Interviewer: The target is a Streptomyces MalT-like TPR region domain-containing protein: MSEEAVEICRRLAVGNPAAYEPNLAHSLTVLAMVAMRWGDLSGALRVTAEAVELYRRRIVTTPTLLPKLHTVLKLQALVLDKLGRPEDAETVRRWLGEDPLPPGSHN

The starting design is an antibody Fv: VH: EVQLVESGGGLVQPGGSLRLSCAASGFKYKWYVDSWVRQAPGKGLEWVASILPIMDYTDYADSVKGRFTISADTSKNTAYLQMNSLRAEDTAVYYCARLILSEGGLELWGQGTLVTVSS VL: DIQMTQSPSSLSASVGDRVTITCRASQDISDALAWYQQKPGKAPKLLIYSASSLQSGVPSRFSGSGSGTDFTLTISSLQPEDFATYYCQQRYDLPLTFGQGTKVEIK

Predicted complex (target, then binder):
Amino acid sequence: MSEEAVEICRRLAVGNPAAYEPNLAHSLTVLAMVAMRWGDLSGALRVTAEAVELYRRRIVTTPTLLPKLHTVLKLQALVLDKLGRPEDAETVRRWLGEDPLPPGSHN
Amino acid sequence: EVQLVESGGGLVQPGGSLRLSCAASGFKYKWYVDSWVRQAPGKGLEWVASILPIMDYTDYADSVKGRFTISADTSKNTAYLQMNSLRAEDTAVYYCARLILSEGGLELWGQGTLVTVSS
Amino acid sequence: DIQMTQSPSSLSASVGDRVTITCRASQDISDALAWYQQKPGKAPKLLIYSASSLQSGVPSRFSGSGSGTDFTLTISSLQPEDFATYYCQQRYDLPLTFGQGTKVEIK
Repeated sequence: MSEEAVEICRRLAVGNPAAYEPNLAHSLTVLAMVAMRWGDLSGALRVTAEAVELYRRRIVTTPTLLPKLHTVLKLQALVLDKLGRPEDAETVRRWLGEDPLPPGSHN
Repeated sequence: EVQLVESGGGLVQPGGSLRLSCAASGFKYKWYVDSWVRQAPGKGLEWVASILPIMDYTDYADSVKGRFTISADTSKNTAYLQMNSLRAEDTAVYYCARLILSEGGLELWGQGTLVTVSS
Repeated sequence: DIQMTQSPSSLSASVGDRVTITCRASQDISDALAWYQQKPGKAPKLLIYSASSLQSGVPSRFSGSGSGTDFTLTISSLQPEDFATYYCQQRYDLPLTFGQGTKVEIK
């Protein structure tokens, strides 16, 4: 179950945050998707919030986590919309706006 | 095309304060990390502080924690390092560096600004 | 904090020599290791990231290897413009830390 994976990763992350916080954040993202499927929107919001906090801390050293952070932010915005909090969802969506391409870049 | 320019260095007495600026030109990115890295004369490189402006995340080296504050004004594409309670051992060339996350970790460096803390 | 120890502290070599610089981390940092070149009065220049990936625009005579705790920068045929100090940096966890540097002098 997704909850068991989160529990294992949480214990490992206490002992070694740098090694296991990305795994914990991924497990929380999966749990949030499951929670949404089952209609537990407040639970989904809680676990997306924790995942976002973990990713933002790790992304400072690990830029390859950016796509995963964007995935959980998209999920969080969706949860906020479903909770009837569209202004909060829009704040998250502004974070997701595309960065511009540098001059002279090719597609 | 994107360029970082540090400013604000100079001579200051122990206990004094300075504010360094790191102005970025070119495209404004949302997803980047700015860092300050210093180098004492004749010595190696030391990370000082980092900021992820979009999510308001900061962290500091223990040697400067409580005395230095990193901040950003994203509308000006500029990062700042407020240095208080300066000590002789803070004497260094201060570089800013930018890691552009949305460009796969593209890394940019400024040319540095000298801070001298002396009586 | 993760300590990075470079060896040697300095070396002298002739144009055309193969030069090897080593860097040891105080703990496993996977491949989260960068190499920088710094010439007098200039900012550091990134040469190698992720232990072995060559930064764009860096000559192919530079290469990096290693993972875990032991890393090597190699210059296959030293050129006059390679006179500089070289630093390793771990990017595994904050605080980001550098080795003490290796000064390379051309005979």

How does it sit?

Designer: Heavy and light residues carry H: and L:, numbered sequentially along each chain; target residues have no prefix. In CDR-H1, H:Trp31 lies against Leu66, Leu69, His70, Leu73 and Trp95. CDR-H2 covers Arg56, Arg57, Val60 and Trp95, while CDR-H3 reaches Ile59, Pro63 and the loop around Asp99. CDR-L3 meets Ala18, Arg58, Val60 and Thr61. All structures and binding outcomes here are computed, not measured.

Interviewer: Do H:Tyr57→Val and H:Leu99→Phe give the target a stronger predicted partner?

Designer: No, a far weaker one. The shorter valine keeps Arg56 and Val60 but loses Arg57. Phenylalanine still meets Pro63, while H:Leu101 loses Ile59 and Pro63. Either change could be responsible.

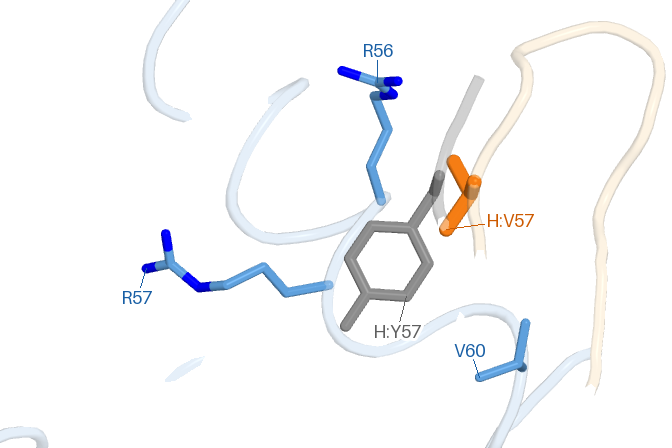
H:Tyr57→Val beside Arg56, Arg57 and Val60, with the old side chain gray, the new orange and target residues blue. These views use one predicted model apiece and draw its polar contacts as dashes; only those that persist from model to model count as bonds in the text.

Interviewer: How would H:Val33→Leu and H:Leu52→Arg change the interaction?

Designer: They are predicted to weaken it greatly. Originally, H:Val33 rests on Val60 and H:Leu52 grazes Arg56 and Ile59. Extra bulk and a positive charge near Arg56 may fit poorly, but the new placement is too uncertain to tell.

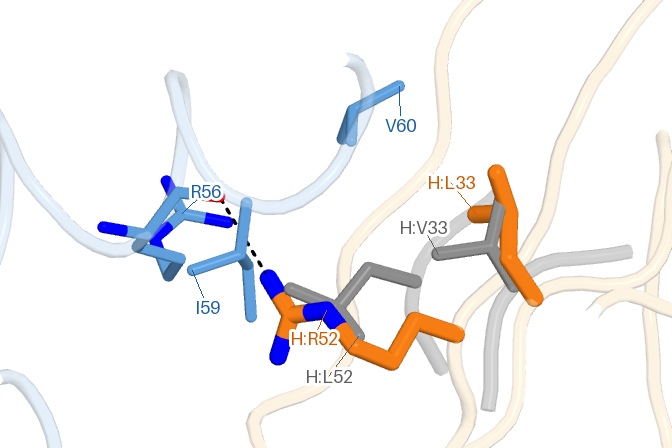
H:Val33→Leu and H:Leu52→Arg near Arg56, Ile59 and Val60.

Interviewer: Is the candidate with H:Ile54→Thr and H:Tyr57→Lys a stronger or weaker binder?

Designer: Weaker, by prediction. Threonine keeps the Trp95 contact, though it is more polar. Lysine loses Val60 and puts a positive charge beside Arg56 and Arg57, which is plausibly unfavorable.

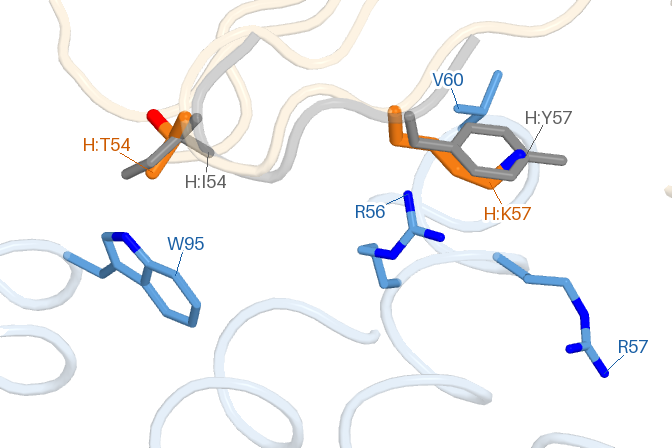
H:Ile54→Thr and H:Tyr57→Lys with Arg56, Arg57, Val60 and Trp95.

Interviewer: Are H:Met55→Pro and H:Tyr57→Phe predicted to strengthen or weaken binding?

Designer: To weaken it sharply. Phenylalanine keeps tyrosine's contacts. Proline reaches Leu69 but loses methionine's backbone hydrogen bond to Arg56. H:Trp31 also loses Leu69, Leu73 and its hydrogen bond to Trp95, so the rigid proline may disturb the neighboring loop.

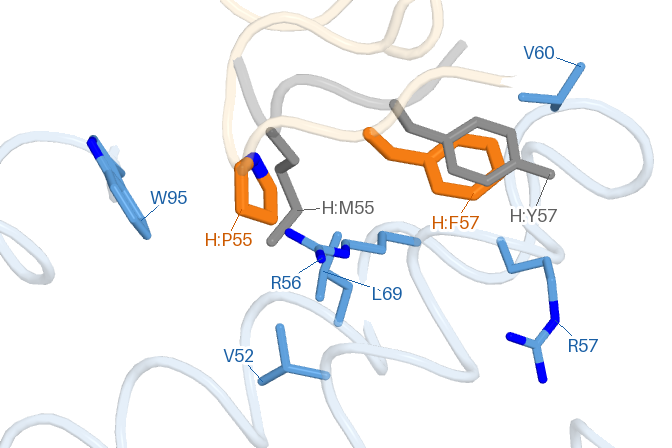
H:Met55→Pro and H:Tyr57→Phe among Arg56, Arg57, Val60, Leu69 and Trp95.

Interviewer: Do H:Leu99→Glu and L:Leu94→Tyr make a stronger partner?

Designer: No, a much weaker predicted one. Tyrosine retains Val60 and Thr61, but glutamate gives up Pro63 and only brushes Val60. A charge may suit this nonpolar patch badly.

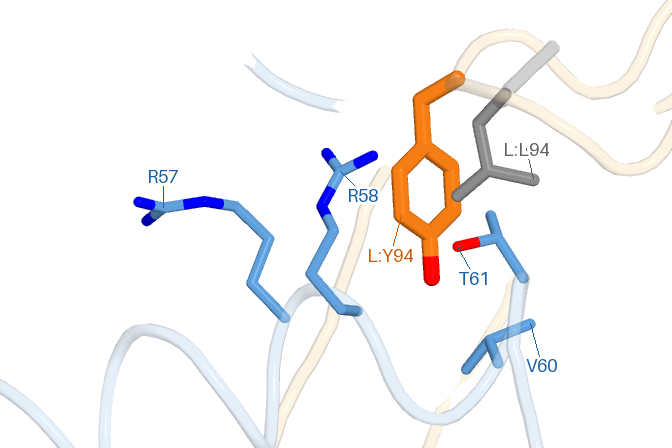
L:Leu94→Tyr near Val60 and Thr61.

Interviewer: What would H:Val33→Ile and L:Asp93→Asn do to the interaction?

Designer: Predicted binding likely wouldn't change. Isoleucine adds Ile59 alongside Val60. Asparagine loses Ala18 and trades the Arg58 salt bridge for a hydrogen bond. Gains and losses may cancel.

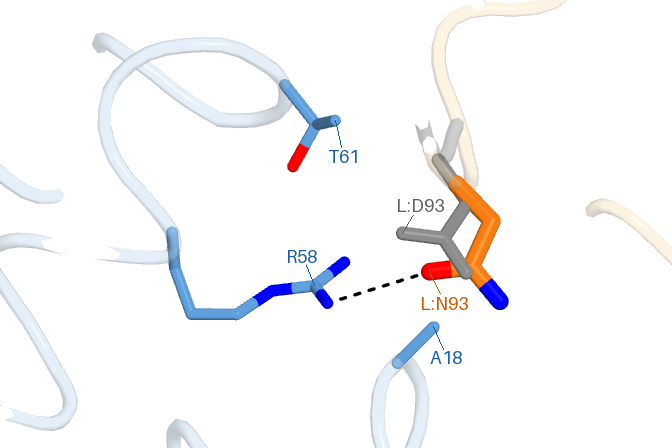
L:Asp93→Asn with Ala18, Arg58 and Thr61.

Interviewer: Is the candidate with L:Tyr92→Trp and L:Asp93→Thr stronger or weaker?

Designer: Neither; it is modelled about on par. The larger ring extends from Ala18 to Ala19, and its backbone hydrogen-bonds to Arg58, perhaps offsetting the salt bridge that threonine cannot form.

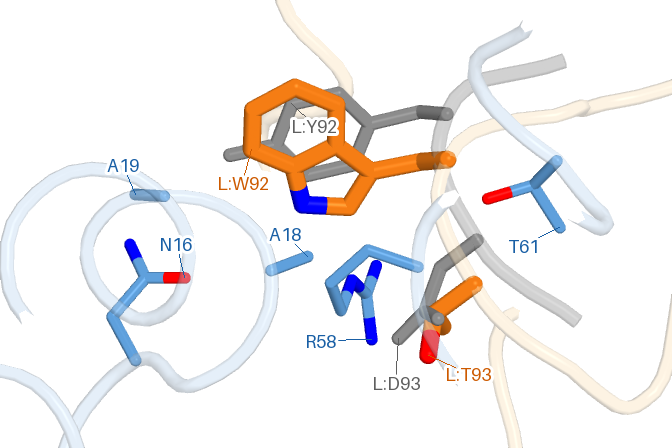
L:Tyr92→Trp and L:Asp93→Thr near Ala18, Ala19 and Arg58.

Interviewer: Are L:Arg91→Asn and L:Tyr92→Phe predicted to strengthen or weaken binding?

Designer: To strengthen it, so both carry forward. Arginine hardly reaches Thr61, whereas asparagine's compact amide hydrogen-bonds to its backbone. Phenylalanine covers Ala19 as well as Ala18, a nonpolar face against small nonpolar residues. Both could contribute.

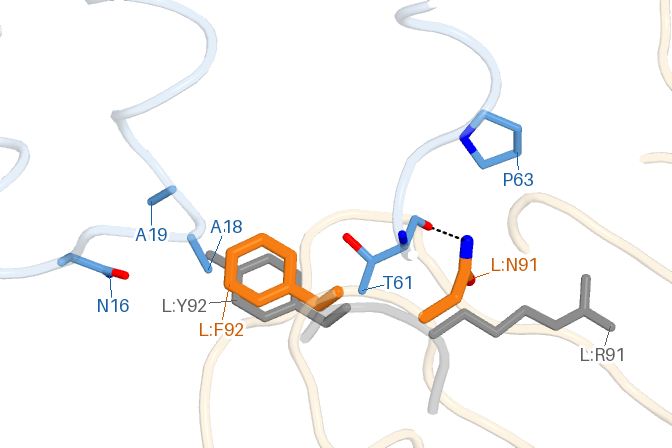
L:Arg91→Asn and L:Tyr92→Phe with Ala18, Ala19 and Thr61.

Interviewer: Do H:Tyr57→Ser and L:Asn91→Tyr give a stronger partner than the best design so far?

Designer: No, a far weaker one in the prediction. They remove the ring covering Arg56, Arg57 and Val60 and the amide bonded to Thr61. The resulting pose is unreliable, so its contacts are unknown.

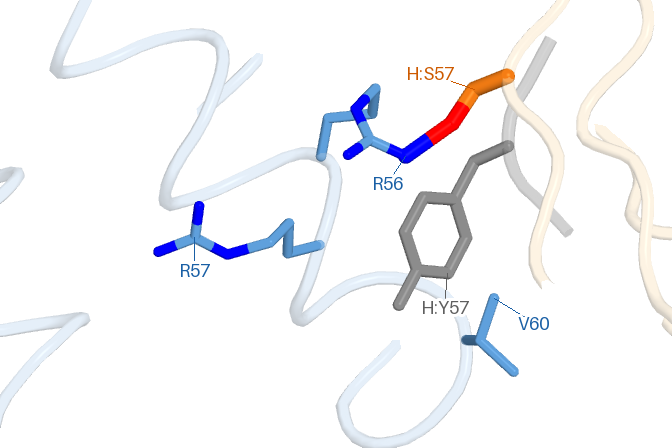
H:Tyr57→Ser beside Arg56, Arg57 and Val60.

Interviewer: How would H:Trp31→Asp and L:Asn91→Arg affect the interaction?

Designer: They are expected to weaken it. Aspartate keeps only Leu66, losing tryptophan's other packing and its hydrogen bonds to Trp95 and Asp99. A small acid seems ill-suited to this leucine-rich surface. Restoring arginine also forfeits the Thr61 bond.

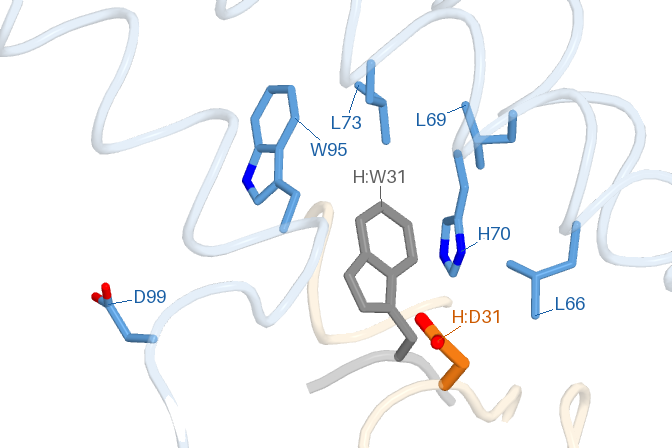
H:Trp31→Asp among Leu66, Leu69, His70, Leu73, Trp95 and Asp99.

Interviewer: Is the candidate with H:Ile54→Leu and H:Leu106→Arg stronger or weaker?

Designer: Stronger, by prediction, and it becomes the best design so far. Leucine stays on Trp95, while arginine gives up Pro102 and finds no lasting contact. H:Lys30 and H:Trp31 gain Glu98, and H:Trp31 packs against Asp99 while leaving His70. CDR-H1 may settle better, though the changed residues' own contacts don't explain the gain.

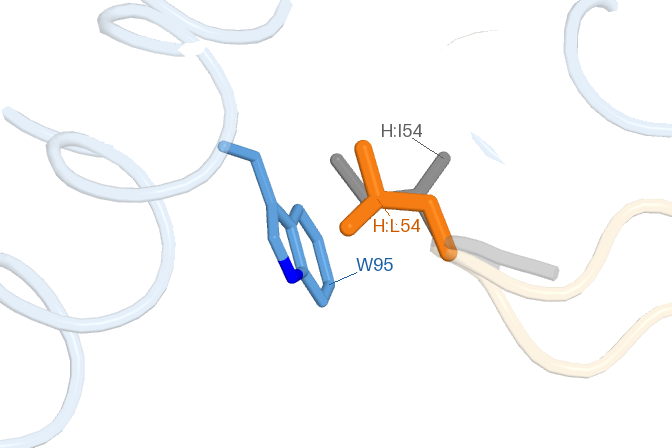
H:Ile54→Leu beside Trp95.

Interviewer: Are H:Tyr29→Gly and H:Asp56→Tyr predicted to strengthen or weaken binding?

Designer: To weaken it greatly. Glycine removes the ring lying against Asp99 and may loosen the loop. The new tyrosine only skims Arg56 and Trp95, and replaces a negative charge that may complement Arg56.

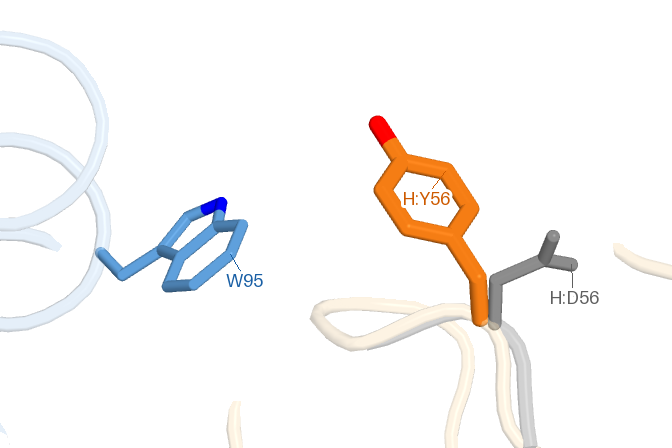
H:Asp56→Tyr near Trp95.

Interviewer: Do H:Tyr29→Ser and L:Leu94→Gln make a stronger partner?

Designer: No, a much weaker predicted one. Glutamine still meets Thr61, but serine loses Asp99, and the backbone hydrogen bonds from H:Lys30 and H:Trp31 to Asp99 disappear. Tyrosine may help hold these loops together.

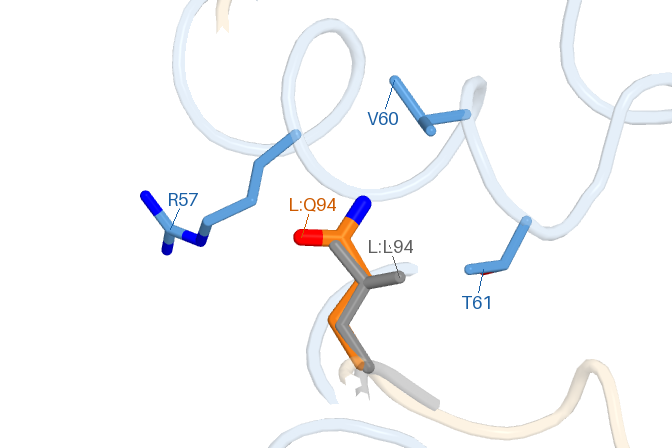
L:Leu94→Gln with Arg57, Val60 and Thr61.

Interviewer: How would H:Lys28→Arg and H:Ser102→Pro change the interaction?

Designer: Predicted binding would likely stay level, so neither is kept. Lysine only grazes Asp99, while arginine packs against Leu101 and forms a backbone-to-backbone hydrogen bond with it. Proline trades Asp99 for Leu66, and the Glu98 contacts go, perhaps cancelling any gain.

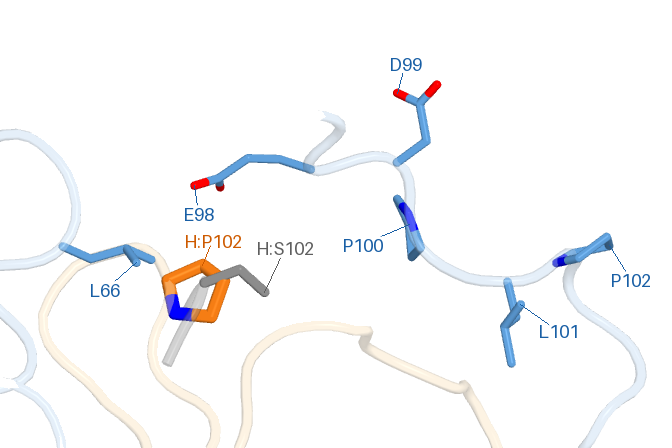
H:Ser102→Pro near Leu66, Glu98 and Asp99.

Interviewer: Is the candidate with H:Trp31→Pro and H:Leu54→Gln stronger or weaker?

Designer: Far weaker, as modelled. Proline retains only Leu66 and loses both of tryptophan's hydrogen bonds. Polar glutamine scarcely meets Trp95, and neighboring residues lose Asp99. Together they probably dismantle the hydrophobic core of the interface.

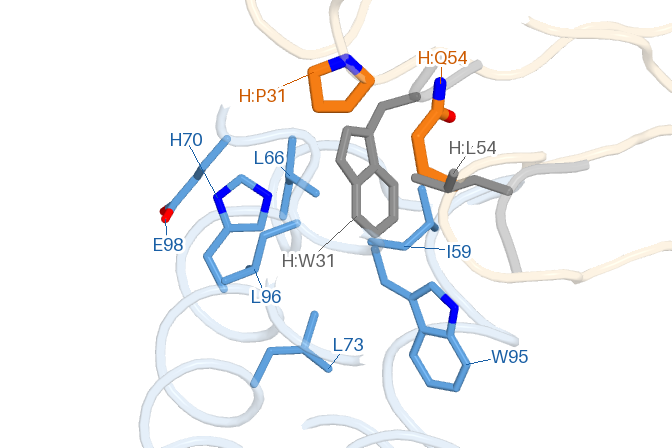
H:Trp31→Pro and H:Leu54→Gln with Leu66, Leu73, Trp95 and Glu98.

Interviewer: Are H:Leu101→Met and L:Asp93→Ala predicted to strengthen or weaken binding?

Designer: To weaken it sharply. Methionine keeps Ile59 and Pro63, while alanine loses the Arg58 salt bridge and most contact with Ala18. Earlier candidates lose that bridge and hold level, so the contacts don't fully explain this drop.

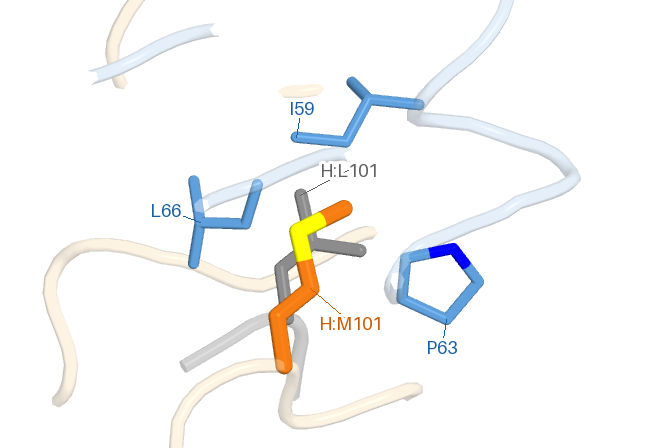
H:Leu101→Met beside Ile59, Pro63 and Leu66.

Interviewer: Do H:Leu99→Met and H:Glu103→Tyr give the target a stronger partner?

Designer: No, an equivalent one by prediction. Methionine packs against Pro63, which leucine now only brushes. Where glutamate has no stable contact, tyrosine lies along Asp99 through Pro102 and hydrogen-bonds to the Asp99 backbone. However, CDR-H1 loses Glu98, so the additions may merely redistribute contact.

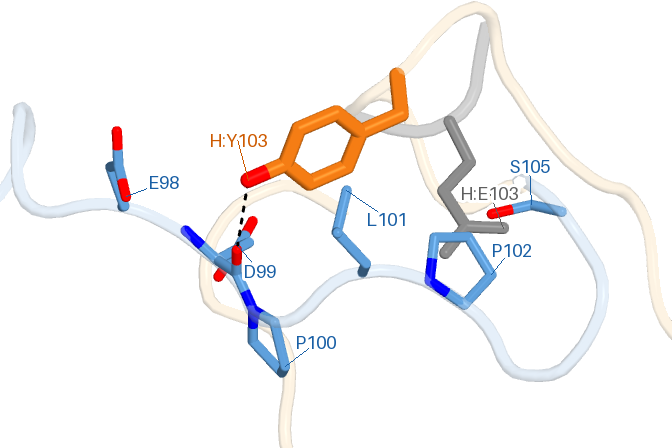
H:Glu103→Tyr along Asp99, Pro100, Leu101 and Pro102.

Interviewer: Which design comes out best overall?

Designer: The one carrying H:Ile54→Leu, H:Leu106→Arg, L:Arg91→Asn and L:Tyr92→Phe, with a confidently modelled interface and stronger predicted binding than the start: VH: EVQLVESGGGLVQPGGSLRLSCAASGFKYKWYVDSWVRQAPGKGLEWVASILPLMDYTDYADSVKGRFTISADTSKNTAYLQMNSLRAEDTAVYYCARLILSEGGRELWGQGTLVTVSS VL: DIQMTQSPSSLSASVGDRVTITCRASQDISDALAWYQQKPGKAPKLLIYSASSLQSGVPSRFSGSGSGTDFTLTISSLQPEDFATYYCQQNFDLPLTFGQGTKVEIK

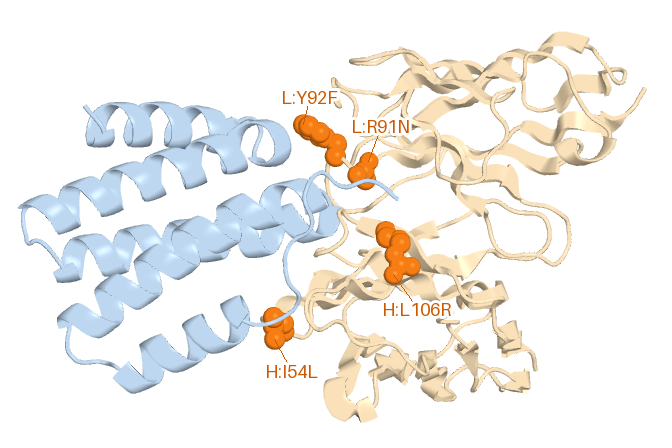
The final complex, with the target pale blue, the binder pale orange and changed side chains as orange spheres.

Interviewer: What does this target want from a binder?

Designer: Changes come in pairs, so individual preferences are inferences. The predictions favor tryptophan at H:31 against Leu66, Leu69, Leu73 and Trp95, with tyrosine at H:29 beside Asp99. They favor leucine at H:54 and methionine at H:55 on Trp95, and tyrosine at H:57 across Arg56, Arg57 and Val60. Aliphatic side chains at H:33, H:52 and H:101 suit Ile59, Val60 and Pro63.

On the light chain, they favor asparagine at L:91 for the Thr61 backbone, phenylalanine at L:92 over Ala18 and Ala19, and leucine at L:94. Aspartate at L:93 pairs with Arg58, though asparagine and threonine appear tolerable alongside other changes.

They argue against shrinking the aromatics at H:29, H:31 and H:57, putting proline at H:31 or H:55, and placing charges on the nonpolar patches or positive ones beside Arg56 and Arg57. Extra contacts along Asp99 through Pro102 do not necessarily improve predicted binding.